Student: The target is a BACON domain-containing protein from Bacteroidota, possibly just one domain of it: MITCLLFGVIAQANVNLRYYNKDSKTHKFEVKIAGSTKTVEFGSSRTASVTIQGGSEKAEIKTDCGWITVTNNSKIEIKDGCIVIK

The starting binder is an antibody Fv: VH: QVQLVQSGAEVKKPGSSVKVSCKASGYPFDDSTISWVRQAPGQGLEYLGIIILFMEHENYNEKFKGRVTITADKSTSTAYMELSSLRSEDTAVYYCARKPIETENQPKNDIVWGQGTMVTVSS VL: DVVMTQSPLSLPVTLGQPASISCRSSQSLLSSDHNNNLYWFQQRPGQSPRRLIYEASNKASGVPDRFSGSGSGTDFTLKISRVEAEDVGVYYCMQRLTLSLTFGQGTKLEIK

Modelled complex:
């Protein structure tokens, strides 16, 4: 008798953001994800994606307008050091 | 392989409108910007407008003052440029151009151009 | 608007000799992350433009090694180390500091 064990796929939860940085300035924001703190860079004038790794589908980003919560696959615009979720 | 295929040549009368299509293949459609640029016979390149596909954000050249409208249809991976109130000086080849969004590994920007669409405006 | 000025506008060159094309912008294209928002395109006769150089100095995929870009801020140069017959065409610089793109006037490269 052959016993076949079906192993679940272990997915690492991360926050992938697609962003447009409208500022001519690269922003380095403090990010909290799953209890960890890191700095994430958003390149000046770029239309890009970035992945925030950390075992959660939610992250908090400290902007010049305060903290904002983002989720995996969020689409954001950065202007005047602040984030708008689209 | 990224490819942009544009709609065929058009002959239009002054005062009418033209809508040029740009069908993309070979990449995730949302992960790019599509620009529209024209070239009158014997002339240089002139920017019309751009769309950021993942957020439906458009920017237009103010010279055209609302005569240009850029849209996209995600279900067909097709971008459109409509130019209204056509004049003879709008006679040109119209190009779409695609730039991928950048990743965190490095900013690698392969801009791909469509084959062009000749629009002739004459009475 | 950012004004882009190319020189020369006409560039006759002998096969196998170097060629150099200048592009100047009315304002700095250098972003705070030290990237220059400057692009070079080649347009062969009867064809659509094709990519050559992105971010001032990086060759696009499939571009021969004889092409190079340099410069920063407001002054940029495209060089062809040894011109070949297939290099005939018009060369454009373009800025993308913002989404309001502007192009240089073009430089027509011809074999003399």
């Amino acid at each position: 008798m052959i016993t076949c064990l079906l192993f679940g796929v272990i997915a690492q939860a991360n926050v992938n953001l697609r962003y447009y940085n409208k500022d001519s300035k690269t922003h380095k924001f403090e990010v909290k994800i799953a209890g960890s703190t890191k700095t994430v860079e958003f390149g000046s004038s770029r239309t890009a994606s970035v992945t925030i790794q950390g075992g959660s589908e939610k992250a908090e980003i400290k902007t010049d307008c305060g903290w904002i919560t983002v989720t995996n696959n969020s689409k954001i615009e950065i202007k005047d050091g602040c984030i708008v979720i689209k | 392989q990224v490819q942009l295929v544009q709609s065929g040549a058009e002959v239009k009368k002054p005062g009418s409108s033209v809508k040029v299509s740009c069908k993309a293949s070979g990449y995730p459609f949302d992960d790019s910007t599509i620009s529209w640029v024209r070239q009158a016979p014997g002339q240089g390149l002139e920017y019309l407008g751009i769309i950021i596909l993942f957020m439906e954000h458009e920017n237009y050249n103010e010279k055209f003052k609302g005569r240009v409208t850029i849209t996209a249809d995600k279900s067909t991976s097709t971008a459109y440029m409509e130019l209204s109130s056509l004049r003879s000086e709008d006679t040109a080849v119209y190009y779409c151009a695609r730039k991928p969004i950048e990743t965190e590994n490095q900013p690698k920007n392969d801009i791909v151009w469509g084959q062009g669409t000749m629009v002739t405006v004459s009475s | 608007d950012v004004v882009m000025t190319q020189s020369p506008l006409s560039l006759p060159v002998t096969l196998g000799q170097p060629a150099s094309i200048s592009c100047r912008s009315s304002q700095s294209l250098l972003s705070s992350d030290h990237n220059n928002n400057l692009y070079w395109f080649q347009q062969r006769p009867g064809q659509s433009p094709r990519r050559l150089i992105y971010e001032a100095s990086n060759k696009a995929s499939g571009v021969p090694d004889r092409f190079s870009g340099s410069g920063s801020g407001t002054d940029f140069t495209l060089k062809i180390s040894r011109v070949e017959a297939e290099d005939v065409g018009v060369y454009y610089c373009m800025q993308r500091l913002t989404l309001s793109l502007t192009f240089g006037q073009g430089t027509k490269l011809e074999i003399k």

How does it sit?

Tutor: The structures and every effect on binding are computational predictions, not experimental measurements. Numbering is sequential along each chain; binder residues carry VH or VL, and unlabelled ones are the target's.

In CDR-H2, VH Ile52, Phe54, Met55 and His57 cover a strand surface around the target's Tyr20. In CDR-H1, VH Asp31 forms a salt bridge with Arg18, and VH Thr33 rests on Thr47. In CDR-H3, VH Ile101 lies across Arg18, Thr47 and Ala48, while VH Glu102 pairs backbones with Thr47 and Ser49. VL Leu99 touches Tyr20, and VL Ser32 and Leu97 hydrogen-bond to target loops.

Student: With that as the template, what does VL S32I/D33S do?

Tutor: It ranks worse. In CDR-L1, VL Ser32 bonds to the backbone of Thr26, and VL Asp33 grazes the loops around Arg46. Neither replacement keeps a lasting contact, and VL Leu97 loses its bond to Ser45. Isoleucine has no hydroxyl to offer, and a new salt bridge from VH Asp30 to Arg18 apparently cannot compensate.

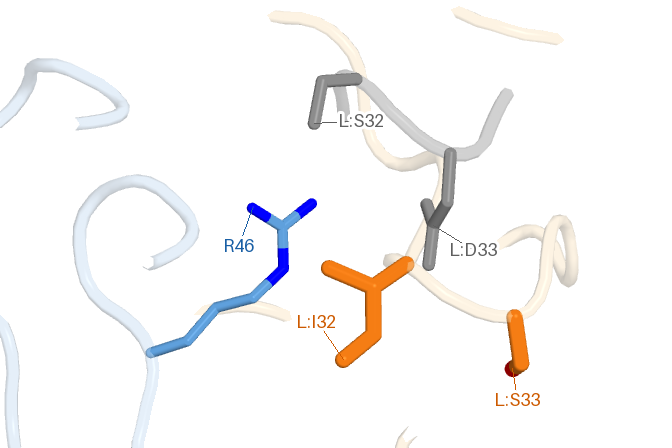
VL S32I/D33S near Arg46, with old side chains gray, new ones orange and the target's residue blue. Dashes in these pictures mark polar contacts in a single prediction; some don't hold up in repeat predictions, and the text doesn't count them.

Student: What about VH F54H with VL S32E?

Tutor: That is predicted to impair binding severely. In the template, VH Phe54 lies against Arg18, Tyr19 and Lys75, and VL Ser32 bonds to Thr26. The variant cannot be placed reliably, so its contacts are unknown. The smaller, more polar ring or the added charge could be responsible.

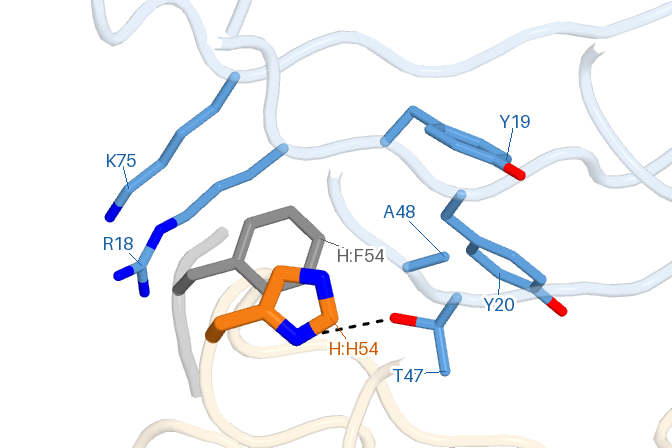
VH F54H among Arg18, Tyr19, Tyr20 and Lys75.

Student: And VH E102K/E104G, in CDR-H3?

Tutor: This step is expected to reduce affinity. VH Lys102 keeps the backbone pairing, but replaces glutamate's salt bridge to Arg46 with a probably repulsive positive charge. VH Gly104 gives up a hydrogen bond to the Thr51 backbone and only brushes Ser49. Either loss could matter.

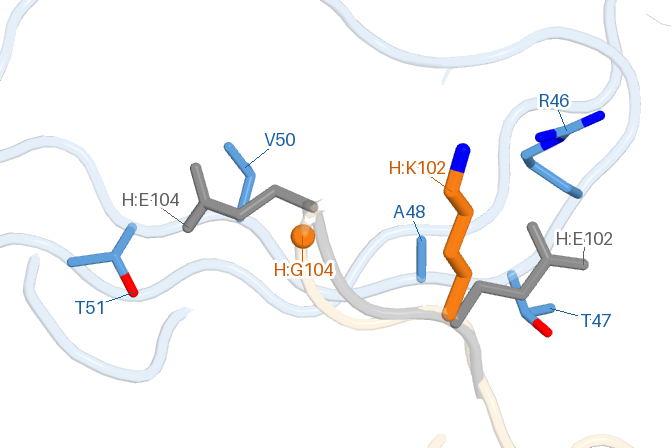
VH E102K/E104G beside Arg46, Thr47, Ala48 and Thr51.

Student: How does VH F54I with VL S32N fare?

Tutor: It ranks worse than the template. VH Ile54 still touches Arg18 but loses Tyr19 and Lys75, while VH Met55 shifts toward those two and away from Glu77 and Lys86. VL Asn32 preserves the bond to Thr26, so the likelier cost is that a branched side chain covers less of this surface than a flat ring.

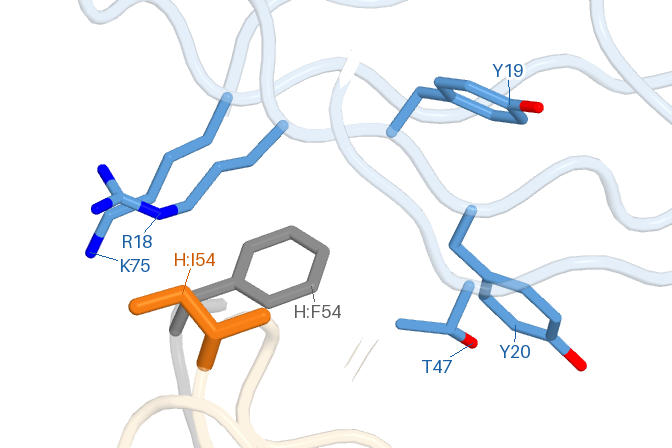
VH F54I with Arg18, Tyr19, Thr47 and Lys75.

Student: Suppose the changes are VH I101V and VL D33Y?

Tutor: Together they are predicted to be highly damaging. Valine shortens a side chain that spans Arg18, Thr47 and Ala48, while tyrosine adds bulk where aspartate only skims the target's loops. A cavity or crowding is conceivable, but no dependable model of the complex emerges to distinguish them.

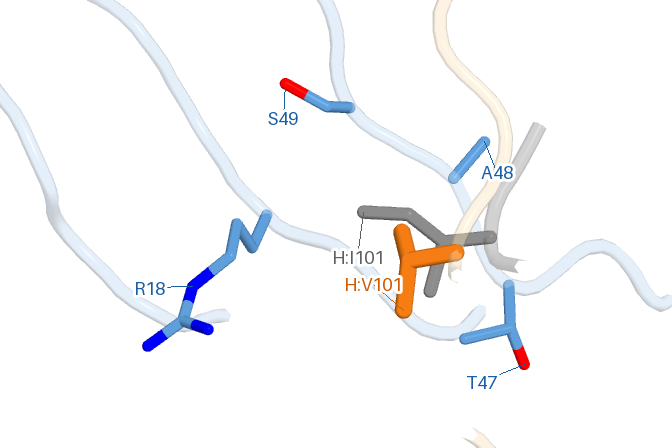
VH I101V facing Arg18, Thr47, Ala48 and Ser49.

Student: What happens with VH M55Q/E102Y?

Tutor: The design ranks far worse. Glutamine puts a polar amide where methionine meets Tyr20, Glu77 and Lys86, and tyrosine removes the charge that pairs with Arg46. Both are plausible costs, though the variant's position on the target is too uncertain to read.

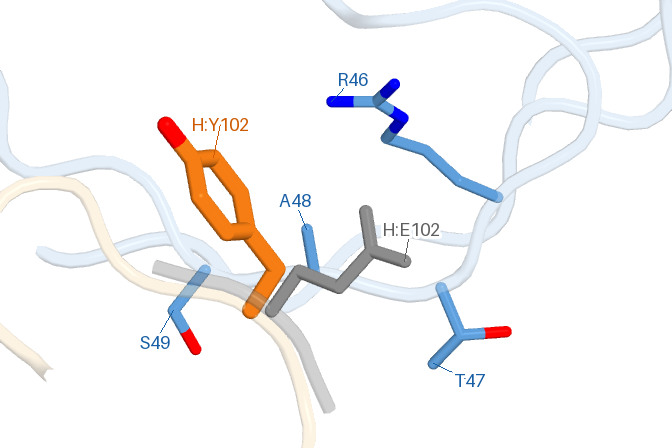
VH E102Y alongside Arg46, Thr47, Ala48 and Ser49.

Student: And VL S31Y/L99Y?

Tutor: That pair is predicted to impair binding. VL Tyr31 makes fuller contact with Ser44 than serine does, and VL Tyr99 meets Tyr20 as leucine does. However, hydrogen bonds from VH Phe54 to Lys75 and VL Ser32 to Thr26 disappear, suggesting that the larger rings nudge the binder out of place.

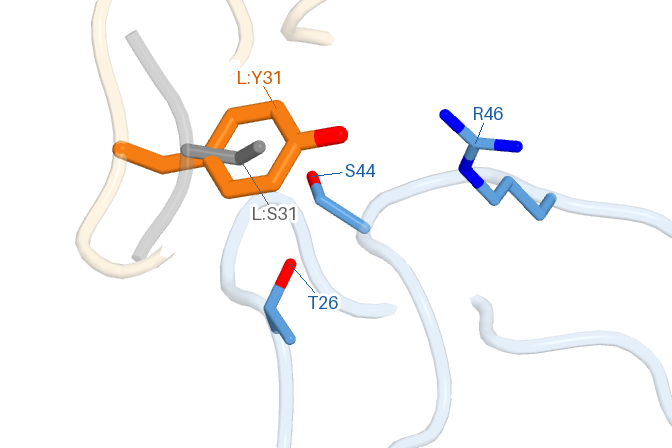
VL S31Y near Thr26, Ser44 and Arg46.

Student: What comes of VH T33L with VL T98D?

Tutor: This step is predicted to improve binding, and it becomes the template. VH Leu33 rests on Thr47 as threonine does, with a more hydrophobic side chain. In CDR-L3, VL Thr98 has no stable partner, whereas VL Asp98 touches Ser45 and hydrogen-bonds to Tyr20, whose hydroxyl suits a carboxylate. These gains seem to outweigh the lost bonds from VL Ser32 and Leu97, though neither change is tested alone.

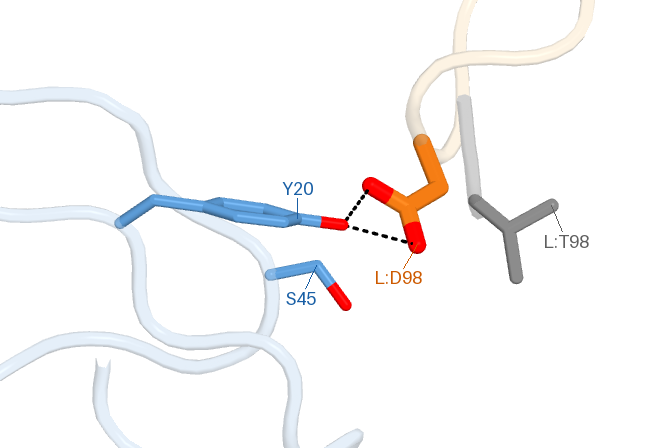
VL T98D with Tyr20 and Ser45.

Student: From that template, what about VH E102I/T103S?

Tutor: It is expected to reduce affinity. VH Ile102 keeps the backbone pairing and touches Arg46, but cannot form the salt bridge. VH position 103 only grazes Ser49 either way. Tyr20 also loses its contacts with VH Met55 and VL Asp98, so the cost may extend beyond CDR-H3.

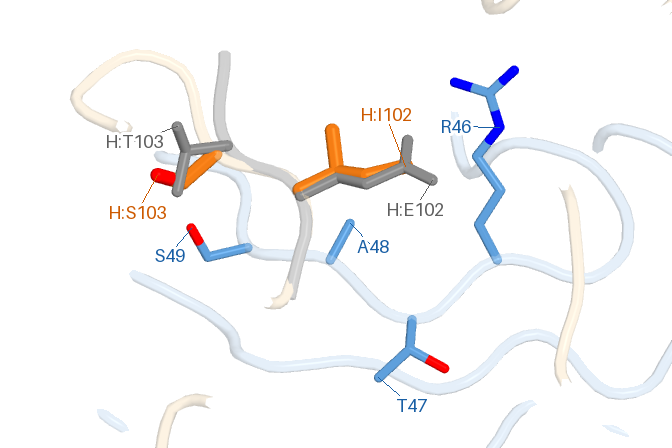
VH E102I/T103S along Arg46, Thr47, Ala48 and Ser49.

Student: How about VH M55L/H57Y?

Tutor: The pair is predicted to be advantageous and is carried forward. VH Leu55 retains Tyr20 and Lys86, though it lets go of Glu77 here. VH Tyr57 keeps histidine's contact with Tyr20 and also reaches Lys22. A longer aromatic side chain lying against lysine's hydrocarbon stem could explain the gain, but leucine may contribute too.

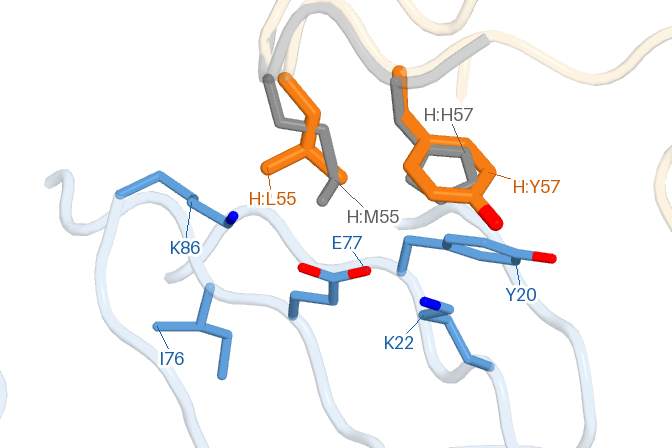
VH M55L/H57Y amid Tyr20, Lys22, Glu77 and Lys86.

Student: What does VH D30E/Y57W give?

Tutor: It ranks worse. VH Asp30 pairs with Lys75 in this template, and glutamate does the same. VH Trp57 stays on Tyr20 but loses Lys22, and the bond from VL Asp98 to Tyr20 goes too. The broader ring may fit this corner less well.

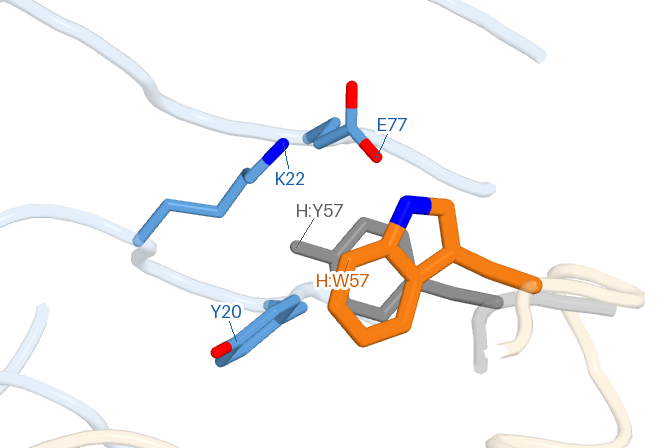
VH Y57W beside Tyr20, Lys22 and Glu77.

Student: And VH L55W/E102H?

Tutor: Those changes are expected to reduce affinity sharply, and they leave no trustworthy binding geometry. Tryptophan might overfill leucine's place against Tyr20 and Lys86, while histidine lacks the negative charge that complements Arg46. Both ideas rest on the template's contacts alone.

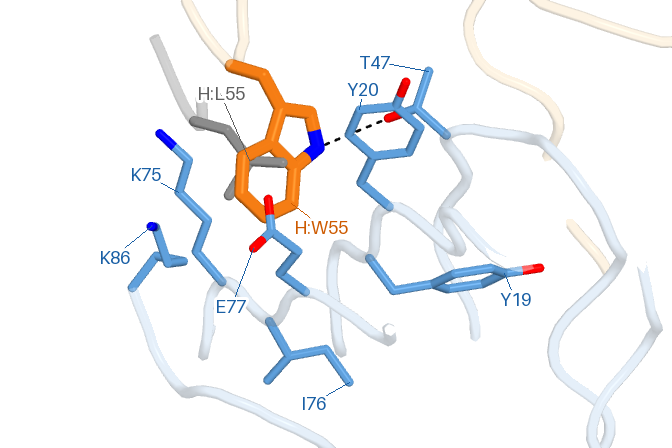
VH L55W among Tyr20, Lys75, Glu77 and Lys86.

Student: What is the effect of VH F54L/E102D?

Tutor: It is predicted to be damaging. VH Asp102 preserves glutamate's salt bridge and backbone pairing, but VH Leu54 holds only Arg18 and Lys75, dropping Tyr19 and Thr47. VH Ile52, VH Ile101 and VL Asp98 also lose contacts, although VH Glu104 gains some. The missing ring is again a reasonable suspect, but the shorter acid could also shift the fit.

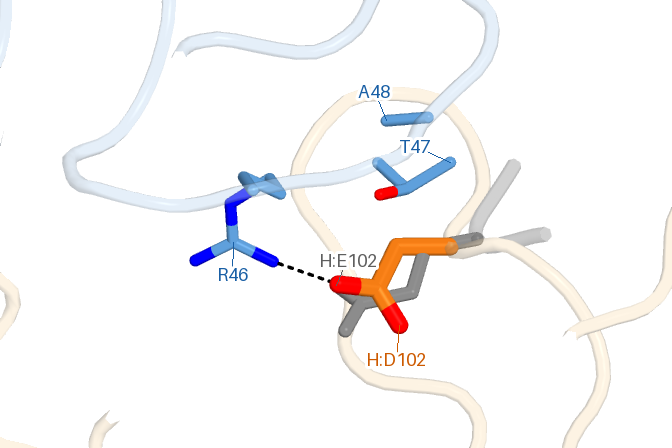
VH E102D next to Arg46, Thr47 and Ala48.

Student: What about VL S32D/N35R?

Tutor: This step is expected to enhance affinity and gives the new template. VL Ser32 has a hydrogen bond to Thr26; VL Asp32 nestles against that residue and bonds to both its side chain and backbone. VL Arg35, replacing an unengaged asparagine, lies against Arg46 despite their like charges, and VL Ser31 and Asn37 gain hydrogen bonds to Arg46. That polar network may more than offset the repulsion.

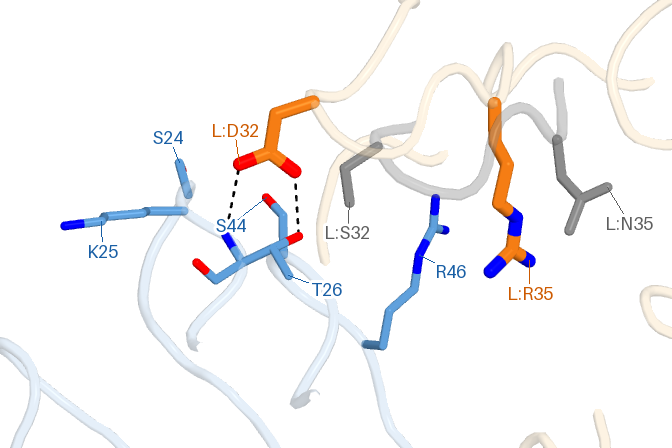
VL S32D/N35R near Lys25, Thr26, Ser44 and Arg46.

Student: How does VH Y57R with VL N37M compare?

Tutor: It ranks worse. VH Arg57 keeps Tyr20 and gains a salt bridge to Glu77, but brings positive charge near Lys22, where tyrosine sits snugly. VL Met37 loses asparagine's bond to Arg46, and VL Ser31 loses its own. The new ion pair apparently does not repay those costs.

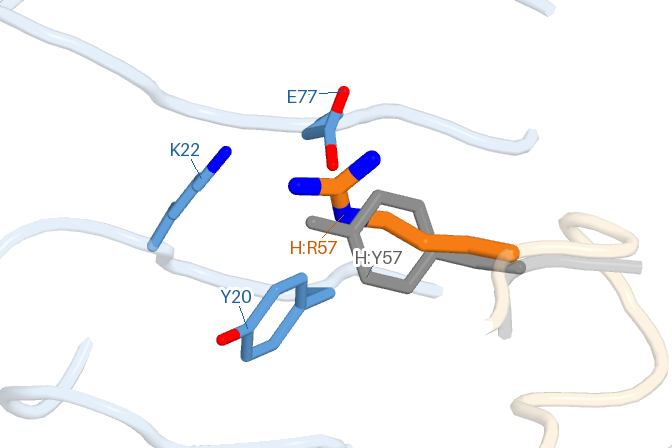
VH Y57R with Tyr20, Lys22 and Glu77.

Student: And VL S31L/D98S?

Tutor: That is predicted to impair binding. VL Leu31 lacks the hydroxyl that bonds to Arg46 and merely brushes Ser44, while VL Asn37 also releases Arg46. VL Ser98 holds neither Tyr20 nor Ser45, perhaps because it is too short. Both sites lose polar contacts, so the blame cannot be divided.

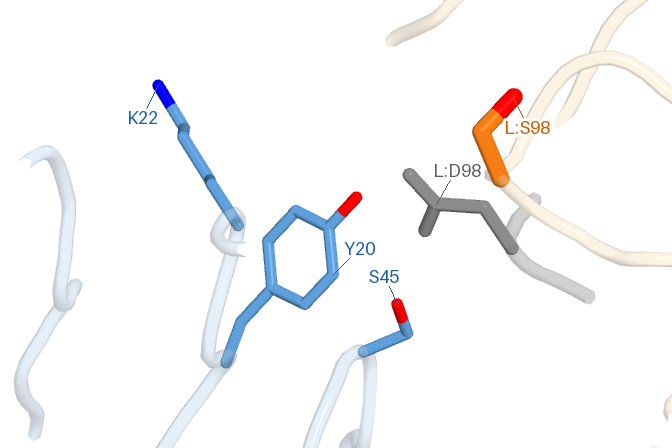
VL D98S near Tyr20, Lys22 and Ser45.

Student: What about VH I52T/I101R?

Tutor: It is predicted to be strongly damaging, with no convincing placement on the target. VH Ile52 normally covers Tyr20 and Thr47, and VH Ile101 covers Arg18, Thr47 and Ala48. Threonine offers less hydrophobic surface, and arginine could crowd or repel Arg18, but these remain inferences.

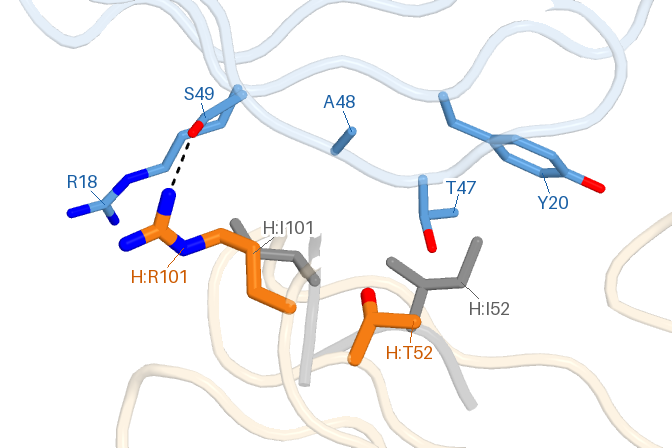
VH I52T/I101R around Arg18, Tyr20, Thr47 and Ala48.

Student: Which design comes out best overall?

Tutor: The one combining VH T33L/M55L/H57Y with VL S32D/N35R/T98D, which ranks far better than the start and has a confidently predicted interface: VH: QVQLVQSGAEVKKPGSSVKVSCKASGYPFDDSLISWVRQAPGQGLEYLGIIILFLEYENYNEKFKGRVTITADKSTSTAYMELSSLRSEDTAVYYCARKPIETENQPKNDIVWGQGTMVTVSS VL: DVVMTQSPLSLPVTLGQPASISCRSSQSLLSDDHRNNLYWFQQRPGQSPRRLIYEASNKASGVPDRFSGSGSGTDFTLKISRVEAEDVGVYYCMQRLDLSLTFGQGTKLEIK

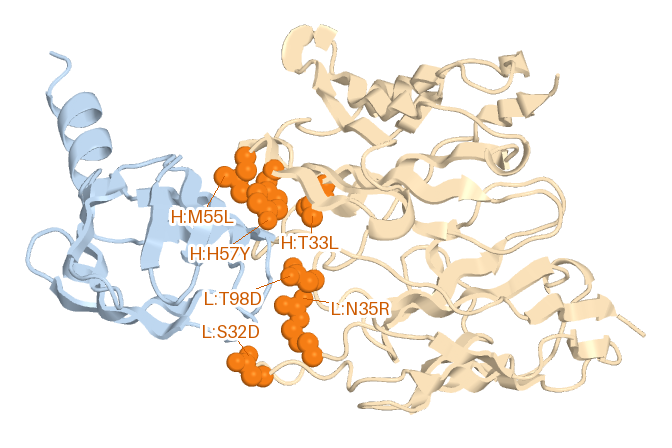
The final complex, with the target pale blue, the binder pale orange and side chains that differ from the start as orange spheres.

Student: So what does this target want from a binder?

Tutor: The predictions favor hydrophobic cover over its strands and polar partners for its loops, although paired changes make each assignment tentative. Around Arg18, Tyr20 and Thr47, that means aliphatic side chains at VH 33, 52, 55 and 101 and VL 99, phenylalanine at VH 54, and tyrosine at VH 57 to reach Lys22.

Around that patch, they favor acids: VH Asp30 and Asp31 for Arg18, VL Asp98 for Tyr20, and VL Asp32 for Thr26. Arg46 takes hydrogen bonds from VL Ser31 and Asn37 and contact from VL Arg35. Glutamate remains the choice at VH 102, pairing backbones with Thr47 and Ser49, though in the final model the salt bridge to Arg46 comes from VL Asp33 instead.

The predictions argue against replacing VH Phe54, shrinking or charging the central isoleucines, putting tryptophan at VH 55 or 57, and trading CDR-L1's hydrogen-bonding side chains for hydrophobic ones. Added positive charge also looks risky on this basic surface, appearing in a better design only alongside new hydrogen bonds.